The target is a DUF2171 domain-containing protein from Alphaproteobacteria, possibly a single domain of it.

Target sequence: MDTITHAQVGGPPHDWRGLIVIDLATGSPVGEVIEVNTAEGWLQRYVTDESGSVVSDGDGAKRERVEGDFEIRRP

Starting minibinder sequence: MSKKRKIKLLKKAIKLNKKVMKSDDAKIIKDKYGRIAVIIANVLPAAKAREFYRRGFGHNPLSQILSDEEILDELKELLKEVKNLN

Predicted complex (target, then binder):
Amino acid sequence: MDTITHAQVGGPPHDWRGLIVIDLATGSPVGEVIEVNTAEGWLQRYVTDESGSVVSDGDGAKRERVEGDFEIRRP
Amino acid sequence: MSKKRKIKLLKKAIKLNKKVMKSDDAKIIKDKYGRIAVIIANVLPAAKAREFYRRGFGHNPLSQILSDEEILDELKELLKEVKNLN
Repeated sequence: MDTITHAQVGGPPHDWRGLIVIDLATGSPVGEVIEVNTAEGWLQRYVTDESGSVVSDGDGAKRERVEGDFEIRRP
Repeated sequence: MSKKRKIKLLKKAIKLNKKVMKSDDAKIIKDKYGRIAVIIANVLPAAKAREFYRRGFGHNPLSQILSDEEILDELKELLKEVKNLN
């Protein structure tokens, strides 16, 4: 199975580690992704500040949903 | 941040990582990874926090290069380093 359309930290898929998420509009990898669905066109990621540090929401890491065209690639 | 506070936070990160290692629940893993990432942001300068994320999470948590056991070892080494600060 070469094509993955949905992945999340902790699975599925069970071999979720090492997957790379590309934003097709920019051609660039997206960082801090915890879940992505390329068929539906969204991802969830941890929010980072301008220094690249993960931002707290007071209870844990702040998350955001980003809509777009994404692709999941194996390393 | 005080040495005592850093030690407390790192011990918490180690405990959180152990919960990840015992879980197959994606919701739990996402929550605990996020909390560890926040702790690392608070304990380390930004450049070192980014390096920790990169090795442990790659470009993102899906891209994690190290196993959870290896991340646990890294957290323990960091705790040891903090305990040895003057």

Every structure and every effect on binding described here comes from computation, not experiment.

## Design 1: Y53F

Tyr53, in the binder's third helix, lies against the target's Ser53 and Val54 and hydrogen-bonds to the Val54 backbone. Within the binder, the Y53F change decreases predicted affinity for the target. Phenylalanine keeps only the packing on Val54, which suggests that the hydroxyl is useful beside this exposed stretch of backbone. The starting design remains the incumbent.

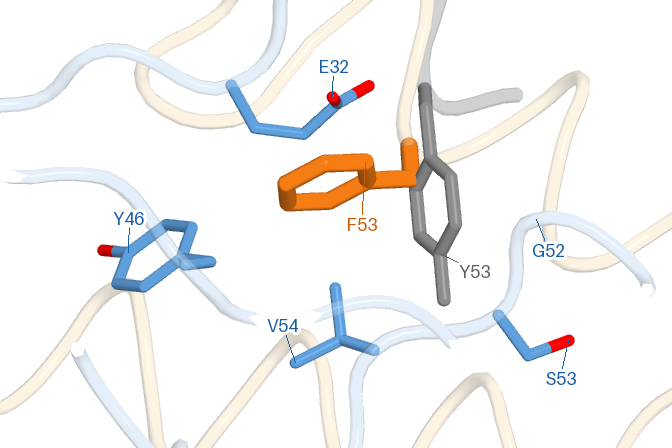
Y53F near target Glu32, Ser53 and Val54, with the old side chain gray, the new one orange and target residues blue. The close-ups each come from a single predicted structure, whose polar contacts are dashed; the discussion ignores those that don't recur across predictions.

## Design 2: I29L

Ile29, in the binder's second helix, rests on target Val9. Variant I29L is predicted to be affinity-enhancing and becomes the incumbent. Leucine touches the same valine, while binder Ala26 loses contact with target Gly10 and binder Lys30 with Val9. These contacts do not explain the gain, though leucine generally suits a helix better than β-branched isoleucine.

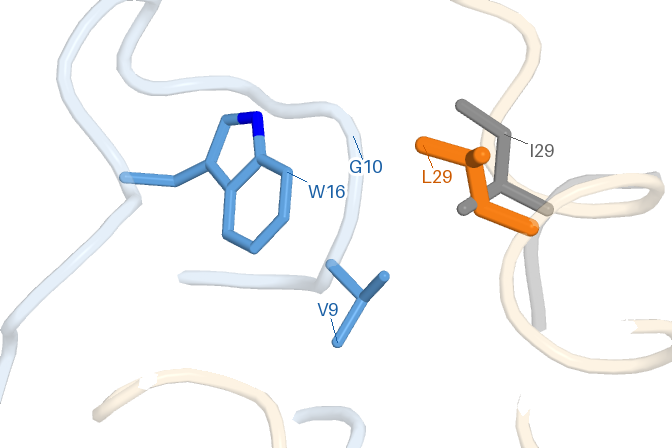
I29L beside target Val9, Gly10 and Trp16.

## Design 3: G34F

Gly34, in the binder's second helix, hydrogen-bonds through its backbone to target Tyr46. Owing to G34F, the modelled complex weakens greatly, and the incumbent stands. No reliable binding arrangement emerges. The helix probably approaches the target too closely here to admit a ring.

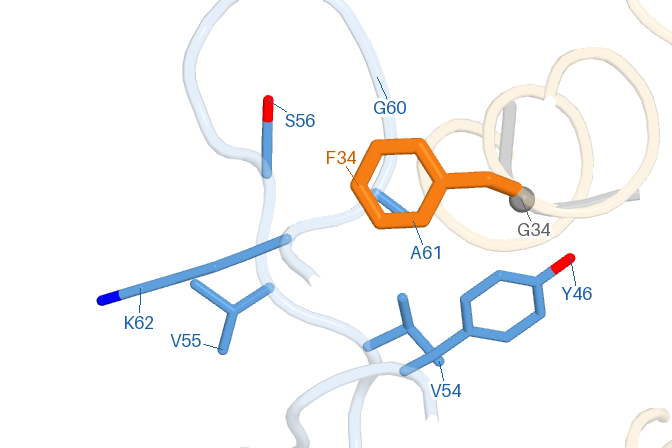
G34F laid onto the earlier design's pose, near target Tyr46, Val54 and Ala61.

## Design 4: D24S

Asp24, in a binder loop, only grazes target Gly10. Within the binder, the D24S change leaves predicted affinity about the same and is not adopted. Serine is just as marginal a contact, so the negative charge seems to matter little at this edge of the interface.

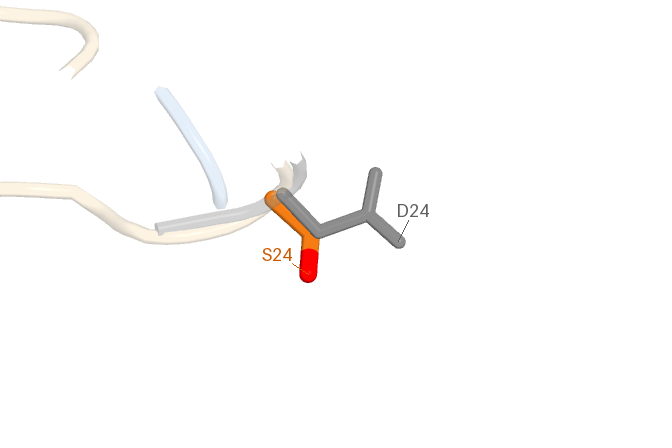
D24S, with no target residue close enough to be drawn.

## Design 5: K30W

Lys30, in the binder's second helix, hydrogen-bonds to target Gln8, packs against Gln8 and Ile34, and forms a salt bridge with Glu35. Its backbone also bonds to Tyr46. Variant K30W is predicted to be strongly affinity-lowering and is set aside.

Tryptophan spreads over target Gln8, Val9, Ile34, Glu35 and Arg63, bonds to the Val9 backbone and keeps the Tyr46 bond. However, it loses the Gln8 hydrogen bond and the salt bridge. Elsewhere, binder Arg35 loses its salt bridge with target Asp59, and binder Leu62 its backbone bond with target Leu19. The bulky ring may disturb how the whole binder sits.

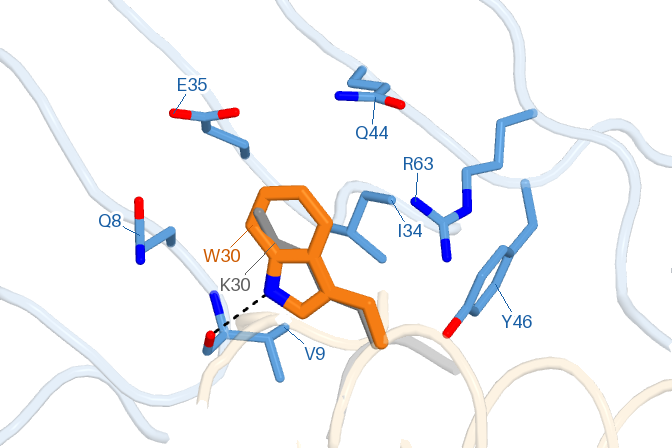
K30W among target Gln8, Val9, Ile34, Glu35 and Arg63.

## Design 6: K30N

K30N puts a short amide in place of the binder lysine that reaches target Gln8, Ile34 and Glu35. Owing to this mutation, the modelled complex weakens sharply, so Lys30 stays. Asparagine touches target Val9 and Ile34 and makes backbone hydrogen bonds with Tyr46 and Arg63, but no longer engages Gln8 or Glu35. A short polar group may be a poor cover for the nonpolar valine and isoleucine, and asparagine also tends to destabilize helices.

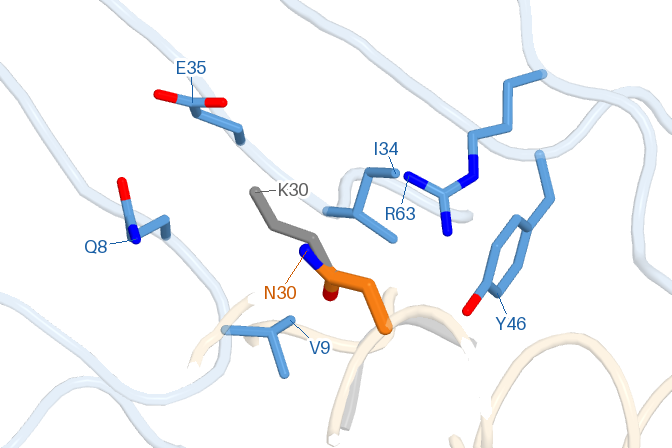
K30N near target Gln8, Val9, Ile34 and Glu35.

## Design 7: N60G

Asn60, in the loop after the binder's third helix, only brushes the target from Val30 to Val33 in the incumbent. Within the binder, the N60G change greatly increases predicted affinity. The new incumbent carries both I29L and N60G.

Glycine itself does little more than skim target Glu32, but the surrounding contacts shift. Binder Tyr53 leaves target Ser53 to pack against and hydrogen-bond with Glu32, and binder Lys30 regains Val9. Binder Arg50 gives up its bond to target Ser51, and binder Pro61 its contact with Glu32. Glycine's small size and backbone freedom plausibly let the loop settle more comfortably.

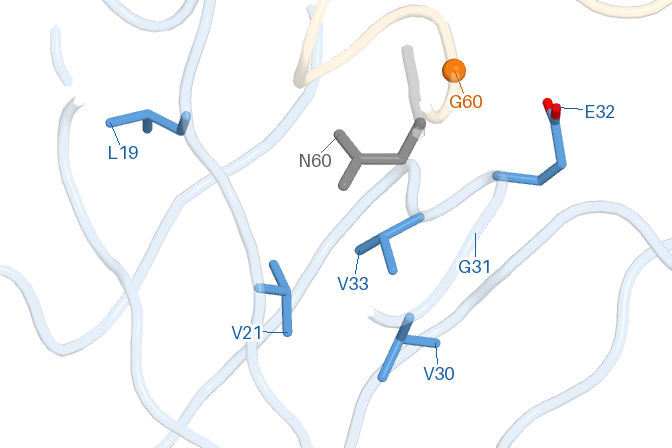
N60G alongside target Val30, Gly31, Glu32 and Val33.

## Design 8: L62Y

Leu62, in the same binder loop, nestles among target Gln8, Val9, Trp16, Leu19 and Val33, and pairs its backbone with those of Gly18 and Leu19. Variant L62Y is predicted to be affinity-lowering and is not kept. Tyrosine finds no stable contact, the binder shifts, and its Tyr53 loses the bond to target Glu32. This largely hydrophobic pocket apparently fits a compact aliphatic group better than a long ring with a polar tip.

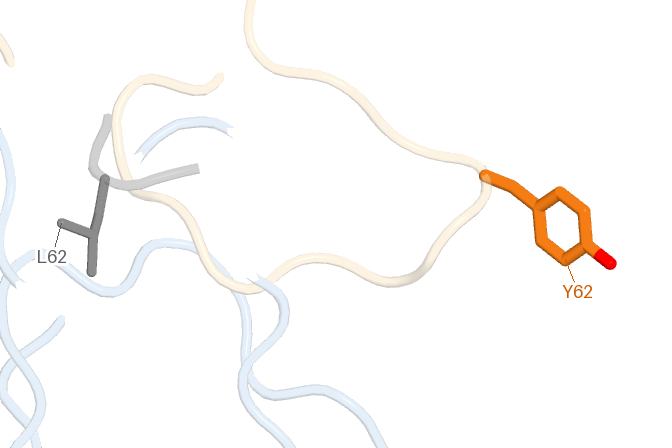
L62Y with the old binder laid onto the new pose and no target residue close enough to be drawn.

## Design 9: G34V

G34V adds a small branched side chain to binder Gly34, whose backbone bonds to target Tyr46. Owing to G34V, the modelled complex weakens severely, and glycine is retained. As with phenylalanine, the binder cannot be placed with confidence. The likely reading is that even valine is too large for this close approach.

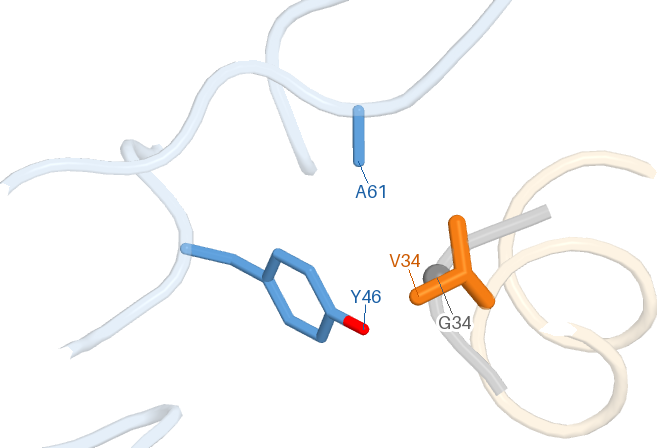
G34V next to target Tyr46 and Ala61.

## Design 10: S63V

Ser63, in the binder loop, hydrogen-bonds to the backbone of target Leu19. Within the binder, the S63V change greatly decreases predicted affinity, leaving the incumbent in place. Valine trades that bond for packing on target Ile20. Binder Leu62 also loses Val9, and binder Tyr53 swings from Glu32 back to the target's Ser53 and Val54. The serine hydroxyl probably secures the loop in a way nonpolar contact cannot replace.

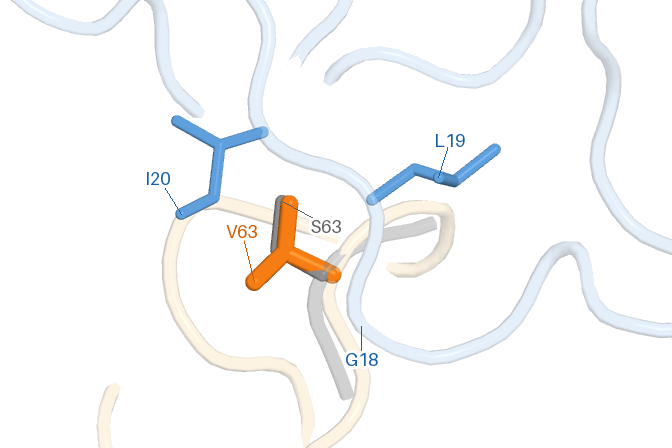
S63V beside target Gly18, Leu19 and Ile20.

## Design 11: S63Y

S63Y replaces the binder serine that bonds to target Leu19 with a much larger hydroxyl-bearing residue. This variant is predicted to be strongly affinity-lowering and is dropped. Tyrosine lies against target Gly18 and Ile20 and makes a backbone bond with Gly18, but the Leu19 bond is gone. Together with valine, it suggests that the site needs a hydroxyl held close to the binder's main chain.

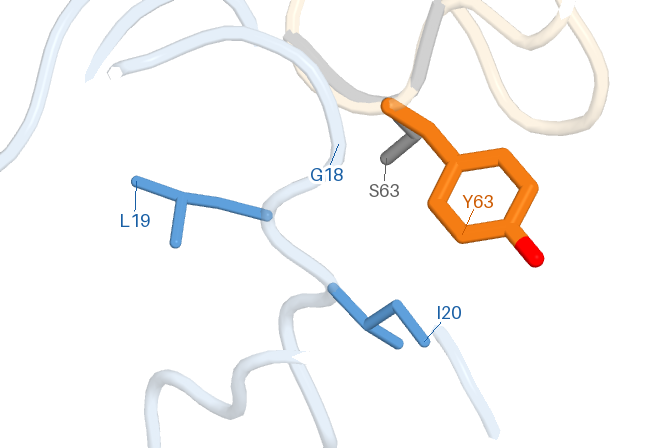
S63Y near target Gly18, Leu19 and Ile20.

## Design 12: H59F

His59, in the binder loop, rests on target Pro29 and pairs its backbone with that of Glu32. Owing to H59F, the modelled complex weakens greatly, so histidine stays.

The binder shifts, with phenylalanine now among target Ala7, Gln8, Trp16, Val21, Val33 and Val36, and its backbone bonded to Val33. Binder Tyr53 loses Glu32. The more hydrophobic ring seems to be drawn toward the patch that Leu62 occupies in the incumbent, pulling the loop out of register.

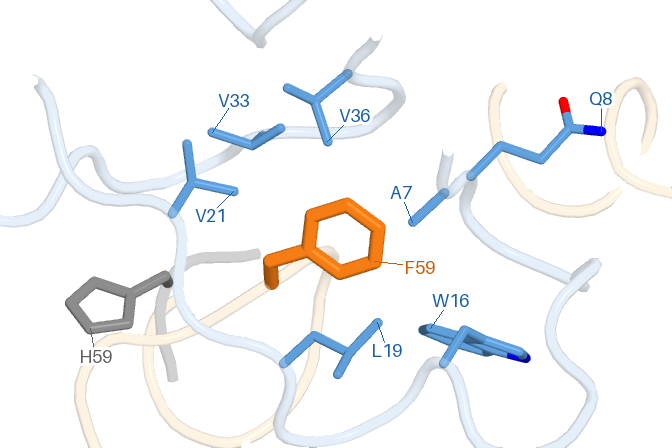
H59F with the old binder laid onto the new pose, near target Trp16, Val21, Val33 and Val36.

## Design 13: L62R

L62R introduces a positive charge where binder Leu62 fills the pocket lined by target Val9, Trp16, Leu19 and Val33. Within the binder, this change sharply decreases predicted affinity and is not carried forward. Arginine makes no lasting contact with the target, and binder Tyr53 again loses its bond to Glu32. Burying a charge among these nonpolar residues would be costly, which probably keeps arginine out of the pocket.

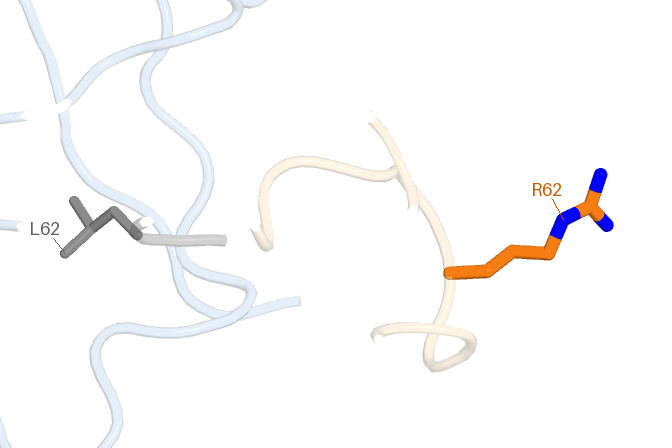
L62R with the old binder laid onto the new pose and no target residue near enough to be drawn.

## Design 14: K30Q

In the incumbent, binder Lys30 touches target Gln8, Val9 and Ile34, bonds to Gln8 and Tyr46, and pairs with the charge of Glu35. Variant K30Q is predicted to be roughly affinity-preserving, and the incumbent is unchanged. Glutamine keeps both hydrogen bonds and the packing on Val9 and Ile34, and adds a bond to the Val9 backbone. The salt bridge therefore appears dispensable.

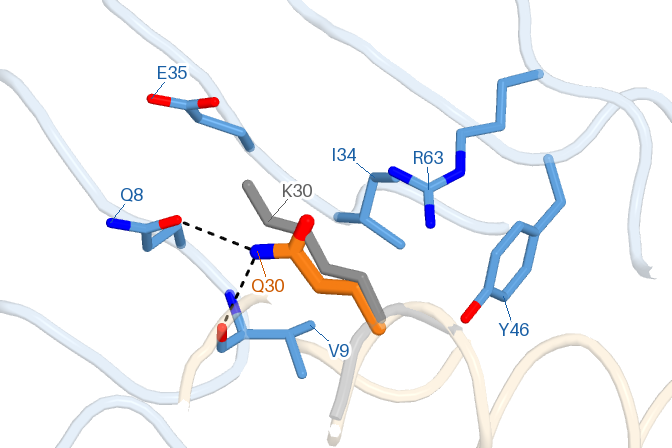
K30Q among target Gln8, Val9, Ile34 and Glu35.

## Design 15: K30I

K30I removes the amine of binder Lys30, which engages target Gln8 and Glu35, and leaves a purely nonpolar side chain. With K30I, the modelled complex holds about as well as before, and lysine is retained.

Isoleucine keeps just the packing on target Val9 and Ile34 and the backbone bond to Tyr46, so the Gln8 bond also looks optional. Asparagine makes similar contacts yet fares far worse, so contacts alone do not separate the two. What may matter is enough aliphatic surface to cover Val9 and Ile34, without tryptophan's bulk.

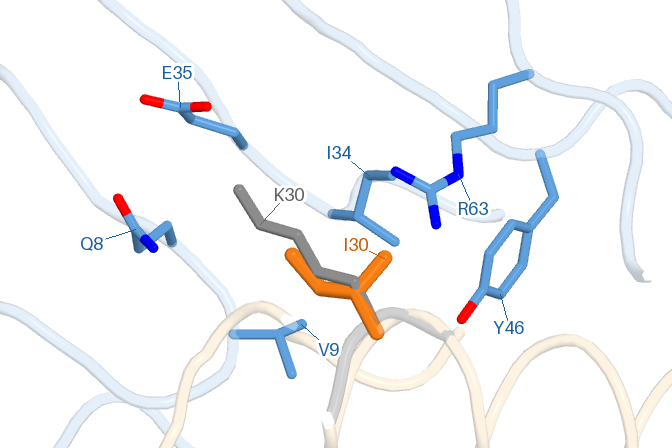
K30I near target Gln8, Val9, Ile34 and Glu35.

## Design 16: V38P

Val38, in the binder's second helix, sits against target Ser56 and Ala61. Owing to V38P, the modelled complex weakens greatly, and valine is kept. Proline touches only Ser56. Binder Gly34 gains a backbone bond to target Ala61, but binder Arg35 loses its bond to the Asp59 backbone and its contact with Gly60. Lacking an amide hydrogen, proline probably distorts the helix where it meets this target loop.

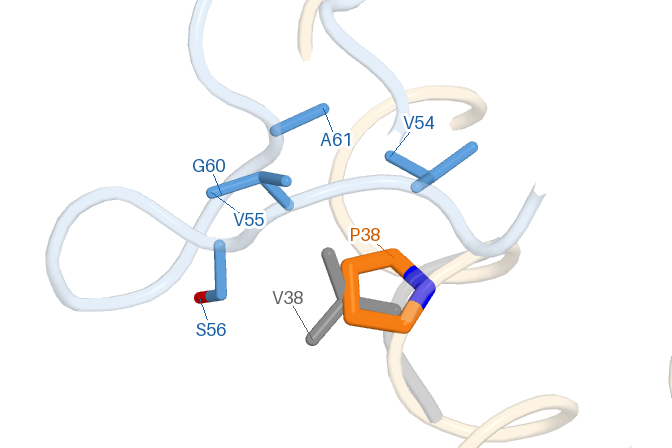
V38P beside target Ser56, Gly60 and Ala61.

## What this target wants

The best design overall is design 7, which combines I29L and N60G. It has a confidently modelled interface and is predicted to bind far better than the starting design.

Final sequence: MSKKRKIKLLKKAIKLNKKVMKSDDAKILKDKYGRIAVIIANVLPAAKAREFYRRGFGHGPLSQILSDEEILDELKELLKEVKNLN

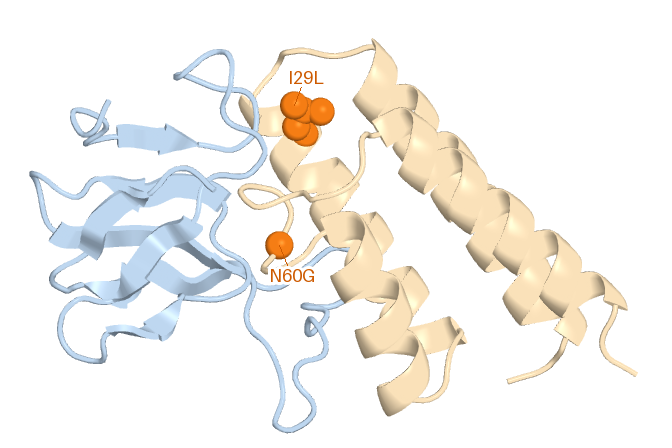
The final complex, with the target pale blue, the binder pale orange and the side chains that differ from the start as orange spheres.

The binder's second helix and its loop from His59 to Ser63 carry most of the interface. Along the helix, the predictions favor leucine at 29 against target Val9, glycine at 34 against target Tyr46, and valine over proline at 38. Position 30 accepts lysine, glutamine or isoleucine over target Val9 and Ile34, but not asparagine or tryptophan.

In the loop, they favor histidine at 59 beside target Pro29, glycine at 60, leucine at 62 in the hydrophobic pocket by target Trp16, and serine at 63 to bond with the target's Leu19 backbone. In the third helix, tyrosine at 53 is preferred to phenylalanine. Binder Tyr33 and Asp68 engage target Arg17, and binder Arg35 pairs with target Asp59, though none of these is tested by mutation.

The predictions argue against added bulk at 34, a large polar or charged side chain at 62, proline in the contact helix, and trading the polar residues at 59 and 63 for larger or greasier ones. On this target they favor close fit and backbone hydrogen bonding over simply touching more surface.